Changing a nanobody at the PleD surface: notes on a computed design run

The target is the response regulator PleD from bacteria, seen here through a chain that covers its diguanylate cyclase domain, the part that makes the signalling molecule cyclic di-GMP. The binder is a nanobody, a single antibody domain that usually meets its target through three loops, CDR1, CDR2 and CDR3.

Target, PleD: MIDVDRFKEINDRYGHVAGDAVLASTSQCLQLQVRSYDRLYRYGGEEFLLCMPNTGIDAALEIAERLRIAVAAQQIRSGDSDPHLQITASFGIAALDGERPVEESIDRVDKAMYQAKTAGRNRVEVIT
Binder, starting design: QVQLVETGGGLVQAGGSLRLSCVASGGSISNYVVGWFRQAPGKERDFVAGIGPSGGTTYYQDSVKGRFTISRDNAKNTVYLQMNSLKPEDTAVYYCKAVEAPDGYELYGDEVWGRGTLVTVSS

Structure prediction before any mutation:
């Protein structure tokens, strides 16, 4: 689970056009960095779900850390050519357990995401 | 359907410059996110630079910031990588990758890779 940090503040401060630019740029940044076997979904307004098949937790953590750095490195234009917006995202990771309902894995990833946000944002958290 | 061909690679001395071109055919790349990647011998393929569909958003690996510039000309269906102040560690096969911008709930589209172009930087 991937959630854009402080997205409401971006909309409140810079307007919805800037917020839409942040979401579009972030989805494009993520798409460019993921592998061909990965599945990226828009899960909510500022949330993305990334499914990484045949990927262990250690590899998933490495990939998520690369994505976190790439999101933070974006230079997003918010109207004119003056200061670009810079944003971060928080990441929650959980493994899929083929013996449990997928809803339990989603609940674990939501908890990992909540931990990332409460621990200061712009970080990757995992629940095993 | 879209096919990508990289050109502009070659041998250059350290401190020199090269401009790589990623030319698309079989369709427009105006709605595509495009990136340059490179693979040095014995290493994994690494991200270098990326550019959004309008060209308003760019992304650079830290090691190339200030030296490399990515740009696009959608009328020519081409993405460029201007490489300045080249170093021997920039020696690699450079690949361009294009991914169609998402338009729905699933945020993936067909991804396309070029065949690569070799850049060799001699000291």
């Amino acid at each position: 689970m991937i959630d854009v940090d402080r997205f409401k503040e971006i909309n409140d401060r810079y307007g919805h056009v800037a917020g839409d630019a942040v979401l579009a740029s972030t989805s494009q940044c993520l798409q460019l960095q993921v592998r061909s076997y990965d599945r990226l979904y828009r899960y909510g307004g500022e949330e993305f779900l990334l499914c990484m098949p045949n990927t262990g937790i250690d590899a998933a953590l490495e990939i998520a850390e690369r994505l976190r750095i790439a999101v933070a490195a974006q230079q997003i234009r918010s109207g004119d050519s003056d200061p670009h917006l810079q944003i971060t995202a928080s990441f929650g990771i959980a493994a899929l357990d083929g013996e449990r309902p997928v809803e339990e894995s989603i609940d674990r990833v939501d908890k990992a995401m909540y931990q990332a946000k409460t621990a200061g944002r712009n970080r990757v958290e995992v629940i095993t | 359907q879209v096919q990508l061909v990289e050109t502009g690679g070659g041998l250059v001395q350290a401190g020199g410059s090269l401009r790589l071109s990623c030319v698309a055919s079989g369709g427009s790349i105006s709605n595509y996110v495009v990136g340059w990647f490179r693979q040095a011998p014995g290493k994994e393929r690494d991200f270098v630079a990326g550019i959004g569909p309008s060209g308003g958003t760019t992304y650079y690996q830290d090691s190339v910031k200030g030296r490399f510039t990515i740009s696009r000309d959608n009328a020519k269906n081409t993405v460029y990588l201007q490489m300045n102040s080249l170093k021997p560690e920039d020696t690699a096969v450079y690949y361009c990758k294009a991914v169609e911008a998402p338009d729905g709930y699933e945020l993936y589209g067909d991804e396309v890779w070029g065949r690569g172009t070799l850049v060799t930087v001699s000291s």

Both chains are numbered sequentially from their first residue, so the nanobody numbers do not follow an antibody scheme. No laboratory data enter these notes: the structures and the rankings alike are computed predictions.

The site on the target has three parts. A helical stretch offers S25, Q28, Q31 and L32, with A70 and A73 on another helical segment. Strand residues R39, L40, Y41 and R42 form an edge, with F48 close by. Loops supply V34, S36 and D38 on one side and Q74 to D80 on the other. The surface is therefore mixed: greasy patches at L32 and the alanines, many polar side chains, charges at R39, R77 and D80, and exposed backbone.

In the starting model, CDR3 of the binder covers the strand edge and much of the helix, CDR2 lies near the Q74 to D80 loop, and CDR1 adds contacts around L32. Each step below changes the reference, which is the best-ranked design so far.

1. Step 1 makes the change Y59→V, in CDR2 of the binder. It ranks higher than the starting design and becomes the reference. Y59 uses its side chain to hydrogen-bond the backbone of target S25, and it also touches C29 and Q74. V59 gives up that bond and rests against A70, A73 and Q74. A likely reason for the gain is that a compact greasy side chain suits the two alanines. Elsewhere, binder Y105 gains contact with target R42.

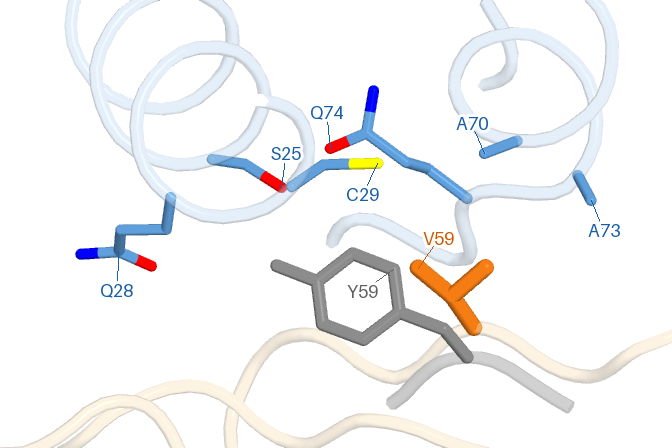
Close-up of Y59→V with target residues S25, C29, A70, A73 and Q74; the old side chain is gray, the new one orange and the target blue. Throughout, dashed lines are the polar contacts of just the one model drawn; the discussion ignores those that don't recur across predictions.

2. Step 2 makes the change Y108→I, in CDR3 near the strand edge. The predicted effect is negative, so the reference stays. Y108 only brushes Q31, D38 and L40 of the target, whereas I108 sits firmly against V34, R39 and L40. More contact at the position does not mean a better rank here. Binder V59 loses A73, and V99 and E100 lose their contacts with Q31, although L107 gains a backbone hydrogen bond to Q31. One plausible drawback is a bulky, greasy side chain beside the charged R39.

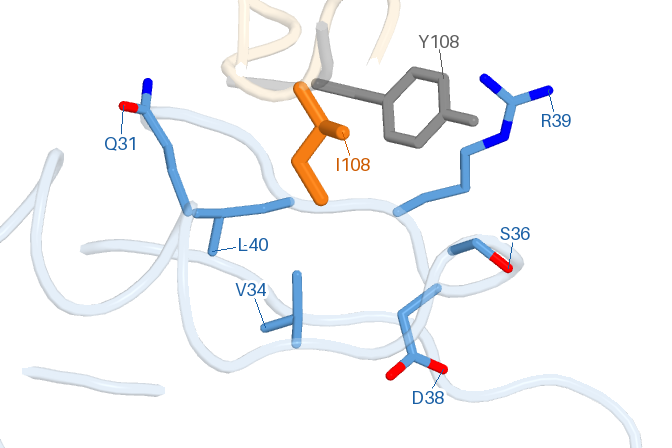
Close-up of Y108→I with target residues V34, D38, R39 and L40.

3. Step 3 makes the change G35→W, in CDR1. This design ranks far lower than the reference and is dropped. G35 has no side chain and makes only light contact with target L32. With tryptophan there, the model cannot place the residue against the target with any confidence, so its new contacts cannot be read. The simplest inference is one of size: a large aromatic group needs room that glycine never used.

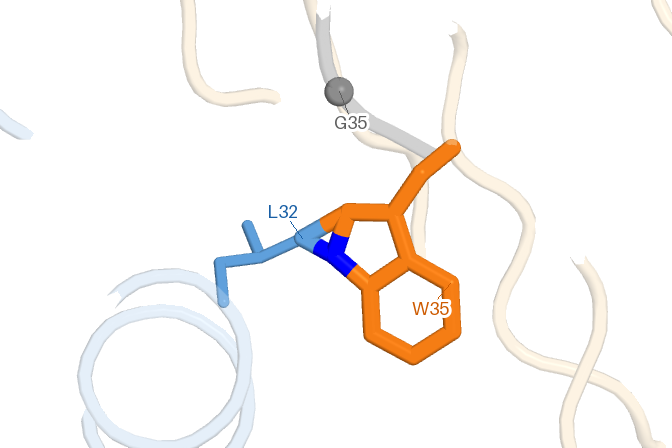
Close-up of G35→W with target residue L32.

4. Step 4 makes the change P102→S, in CDR3. It ranks higher and is carried forward as the new reference. P102 rests on target Q31, while S102 only grazes it. Binder V99 also loses its contact with Q31, and E100 its backbone hydrogen bond there; L107 picks up contact with the same glutamine. On balance these contacts do not explain the gain, and it is better to leave the cause open.

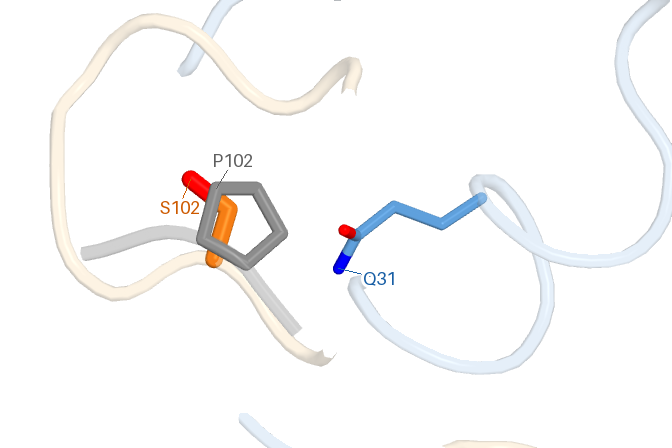
Close-up of P102→S with target residue Q31.

5. Step 5 makes the change K97→L, also in CDR3. The result ranks far lower, and the reference is kept. The K97 side chain hydrogen-bonds the backbone of target L32 and V34 while lying against L32. L97 keeps the greasy contact with L32 but cannot make the hydrogen bonds. Losing that polar partner is the probable cause, since leucine has nothing to offer exposed backbone. Binder Y108 also loses contact with Y41.

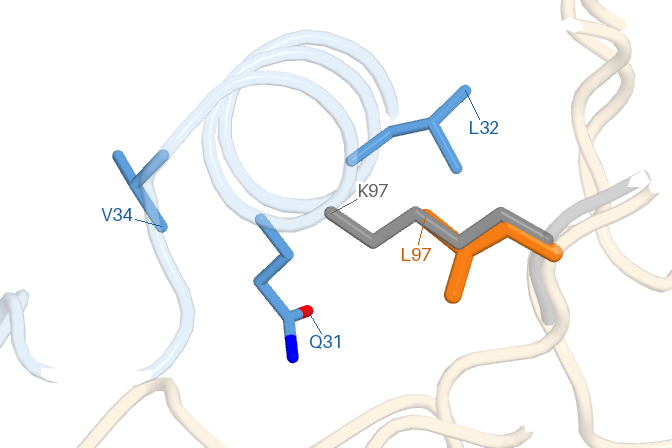
Close-up of K97→L with target residues L32 and V34.

6. Step 6 makes the changes P53→N + G56→R, both in CDR2. Together they rank higher and become part of the reference. P53 simply rests on target Q28; N53 hydrogen-bonds Q28 through both its backbone and its side chain. G56 pairs backbone to backbone with R77, and R56 keeps that pairing, lies against R77 and adds a salt bridge to D80. Polar matching at Q28 and opposite charges at D80 both look helpful, but the changes arrive together, so neither can claim the gain. Binder A101 also gains contact with Q28, and L107 a backbone hydrogen bond to Q31.

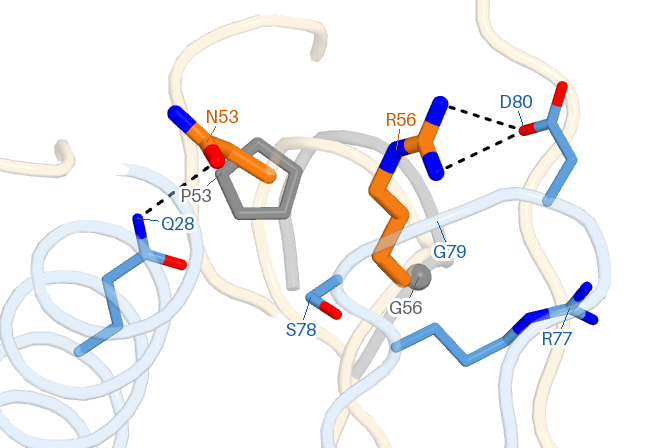
Close-up of P53→N + G56→R with target residues Q28, R77 and D80.

7. Step 7 makes the changes G35→D + T58→S, in CDR1 and CDR2. The pair ranks far lower, and the reference does not move. G35 lightly touches target L32, and T58 pairs through its backbone with Q75. In the new model neither D35 nor S58 has a trustworthy placement. A charged side chain near greasy L32 is a reasonable suspect, but this step alone cannot separate the two changes.

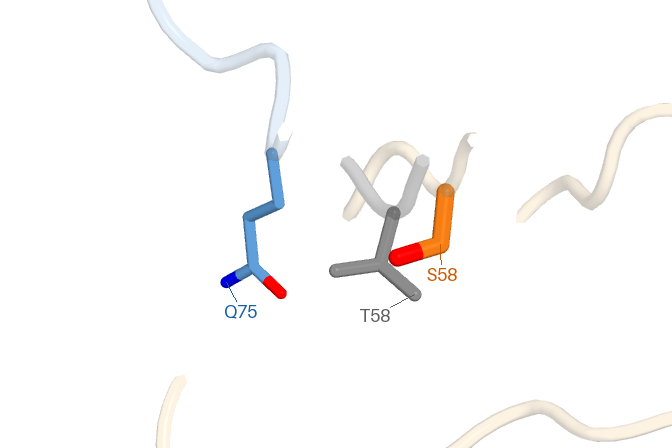
Close-up of T58→S, one of the two changes in G35→D + T58→S, with target residue Q75.

8. Step 8 makes the change G35→A, the smallest side chain that can replace glycine. It still ranks lower, though not by the wide margin seen with tryptophan, and it is not kept. A35 makes fuller contact with target L32 than G35 does. In exchange, binder F37 and K97 lose contact with L32, and T57 loses Q74. It seems that even a methyl group here disturbs neighbours that were using the same leucine.

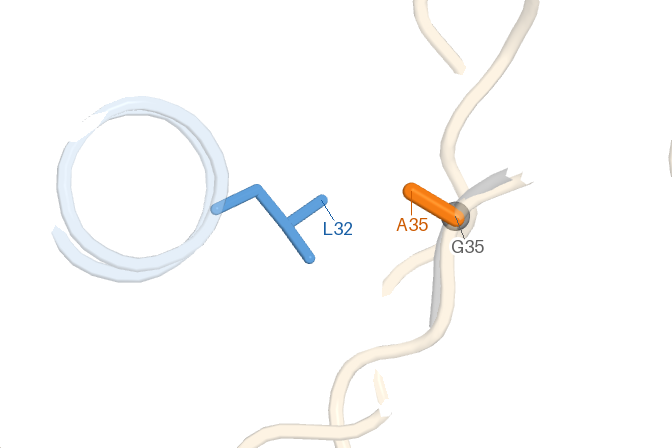
Close-up of G35→A with target residue L32.

9. Step 9 makes the changes T57→G + E111→M, in CDR2 and CDR3. The combination ranks level with the reference, which stays in place. T57 hydrogen-bonds target S25 and touches S25 and Q74; G57 only skims S25, Q75 and I76. E111 and M111 both rest on S36. Binder R56 gains a side-chain hydrogen bond to the backbone of S78, while K97 loses contact with L32 and L107 its backbone bond to Q31. Gains and losses may offset each other, but the pair hides any separate effects.

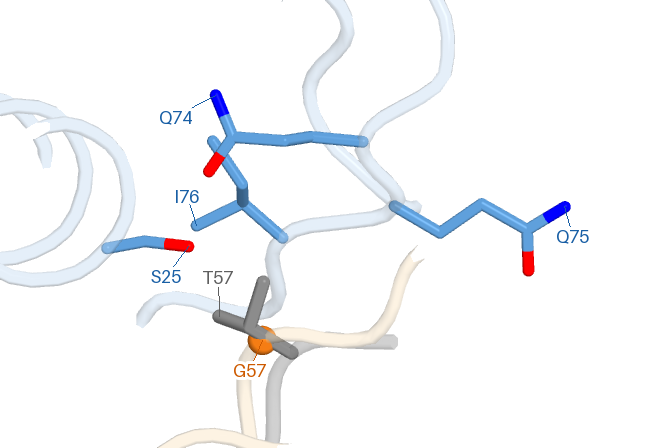
Close-up of T57→G, one of the two changes in T57→G + E111→M, with target residues S25, Q74, Q75 and I76.

10. Step 10 makes the changes N53→R + Y105→V, in CDR2 and CDR3. The predicted effect is close to nil, and the reference stands. R53 keeps the backbone hydrogen bond to target Q28 but loses the one made by the asparagine side chain. V105 keeps the backbone pairing with R42 but gives up the tyrosine's contact with Y41 and R42. The surviving backbone bonds may account for the small effect. Binder A101 and L107 also lose their links to Q28 and Q31.

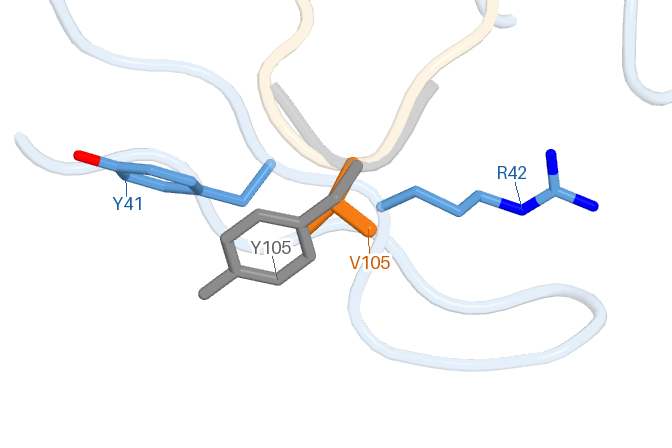
Close-up of Y105→V, one of the two changes in N53→R + Y105→V, with target residues Y41 and R42.

11. Step 11 makes the change V34→A, in CDR1. Its rank is about the same, and the reference is unchanged. Both V34 and A34 make only slight contact with target L32. Trimming a side chain that contributes little at the interface would be expected to matter little.

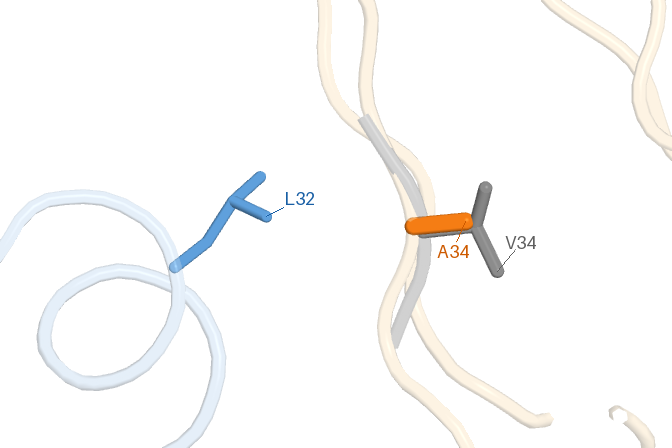
Close-up of V34→A with target residue L32.

12. Step 12 makes the change Y108→A, in CDR3. The design ranks on a par with the reference and is not adopted. In this reference, Y108 lies against target R39 and Y41; A108 merely brushes L40. Removing the ring costs little in the prediction, which suggests that the tyrosine's contacts are not essential.

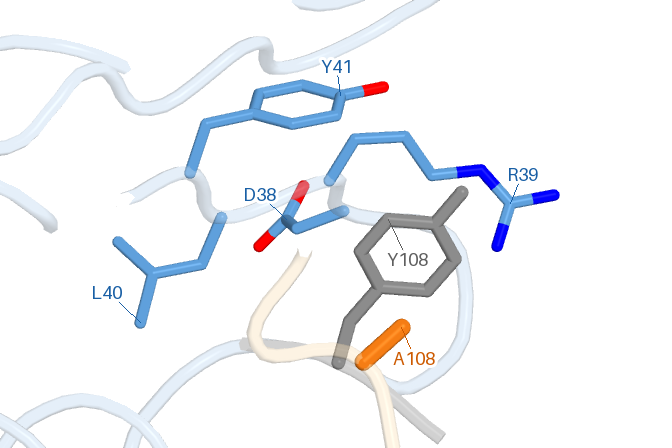
Close-up of Y108→A with target residues R39, L40 and Y41.

13. Step 13 makes the changes G35→K + N53→E, in CDR1 and CDR2. They rank far lower together, and the reference remains. G35 touches target L32 lightly, and N53 hydrogen-bonds Q28. Neither K35 nor E53 settles into a position the model trusts. A long charged side chain in place of glycine is a likely problem, but the share due to E53 is unknown.

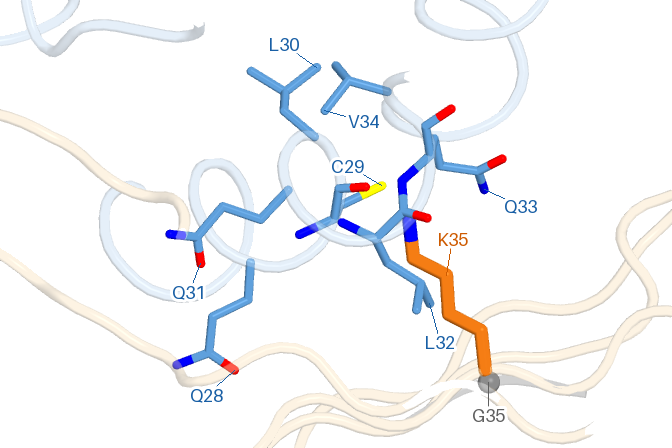
Close-up of G35→K, one of the two changes in G35→K + N53→E, with the variant laid onto the earlier design's pose and target residues Q28, Q31 and L32.

14. Step 14 makes the change Y108→D, in CDR3. It ranks level, so nothing is carried forward. D108 forms a salt bridge with target R39 and pairs through its backbone with L40, in place of the tyrosine's contacts with R39 and Y41. Meanwhile binder R56 loses its salt bridge to D80. One attraction between opposite charges is gained and another lost, which may explain the even result.

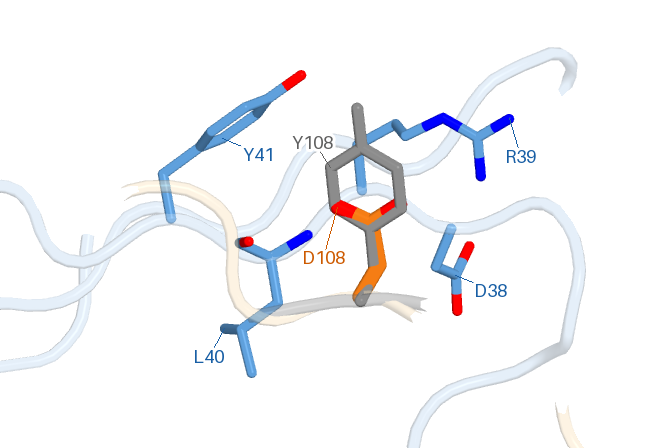
Close-up of Y108→D with target residues R39, L40 and Y41.

15. Step 15 makes the change L107→P, in the middle of CDR3's contact with the strand edge. The predicted effect is negative, and the reference holds. L107 covers target Q31, L40, Y41, R42 and F48, with backbone hydrogen bonds to Q31 and L40. P107 touches only R39 and Y41 and makes neither bond. Proline is poorly suited to backbone hydrogen bonding, a probable reason for the drop. Binder Y105 also loses its backbone pairing with R42. New contacts from F47 to L32, T58 to Q75 and Y108 to Q31 do not make up for this.

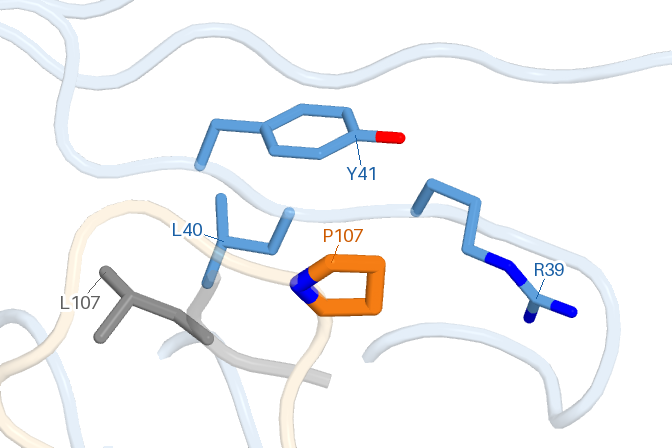
Close-up of L107→P with the old binder laid onto the new pose and target residues R39, L40 and Y41.

16. Step 16 makes the changes T57→S + Y108→N, in CDR2 and CDR3. The pair ranks higher and becomes the reference. S57 keeps the hydrogen bond to target S25 while its other contact moves from S25 and Q74 to I76. N108 stays against R39, and its side chain hydrogen-bonds the backbone of L40. A small polar group suits that exposed backbone, though the credit must be shared between the two changes. Binder R56 gains G79 and V99 gains L32, while L107 loses its backbone bond to Q31.

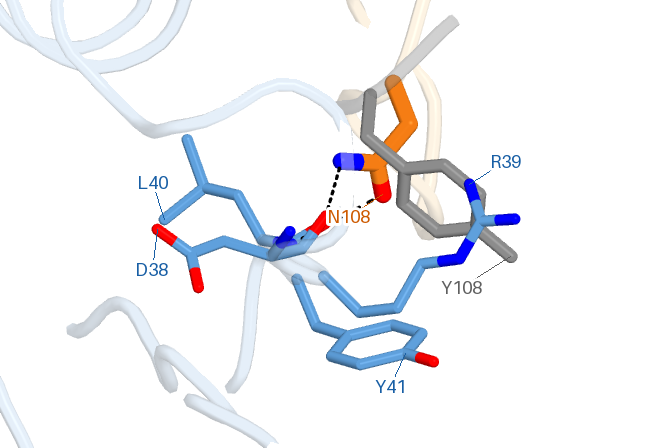
Close-up of Y108→N, one of the two changes in T57→S + Y108→N, with target residues R39, L40 and Y41.

The last reference is the best design overall. It carries Y59→V, P102→S, P53→N, G56→R, T57→S and Y108→N, and it ranks far higher than the starting design, with an interface modelled confidently.

Binder, final design: QVQLVETGGGLVQAGGSLRLSCVASGGSISNYVVGWFRQAPGKERDFVAGIGNSGRSTVYQDSVKGRFTISRDNAKNTVYLQMNSLKPEDTAVYYCKAVEASDGYELNGDEVWGRGTLVTVSS

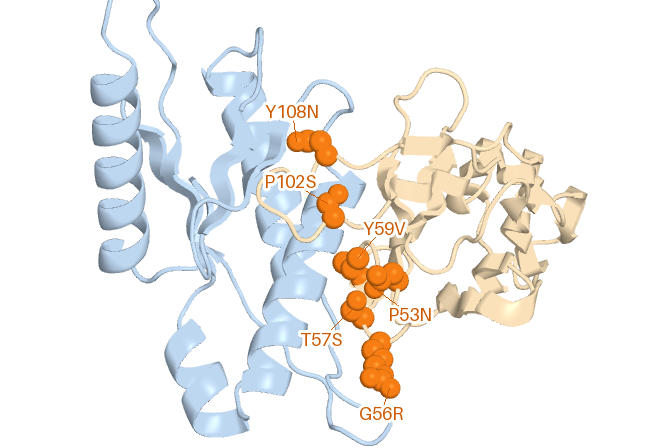
The whole final complex, with the target in pale blue, the binder in pale orange and the side chains that differ from the start as orange spheres.

What does this target want from a binder? The predictions favor a CDR3 that keeps two anchors. Position 97 needs a side chain that can hydrogen-bond the backbone near L32; lysine does this, and leucine ranks far lower. Position 107 favors a greasy residue that can also pair through its backbone along the strand edge, as leucine does and proline does not. At 108, beside R39 and L40, asparagine appears in the best design, though it came with S57. Tyrosine, alanine and aspartate rank alike there, and isoleucine ranks lower. Serine is favored over proline at 102, for reasons the contacts do not show.

In CDR2, a compact greasy residue at 59 suits A70 and A73. Polar N53 facing Q28 and positive R56 facing D80 are favored as a pair. The asparagine itself may be replaceable, since arginine at 53 ranks level when combined with Y105→V.

The clearest thing to avoid is any side chain at position 35. Tryptophan and alanine each rank lower alone, and aspartate and lysine rank far lower in combinations, so glycine is the safe choice. Position 34 tolerates trimming to alanine. The broader lesson is to match the chemistry of each patch and protect the hydrogen bonds to backbone, because added contact alone does not reliably improve the predicted rank.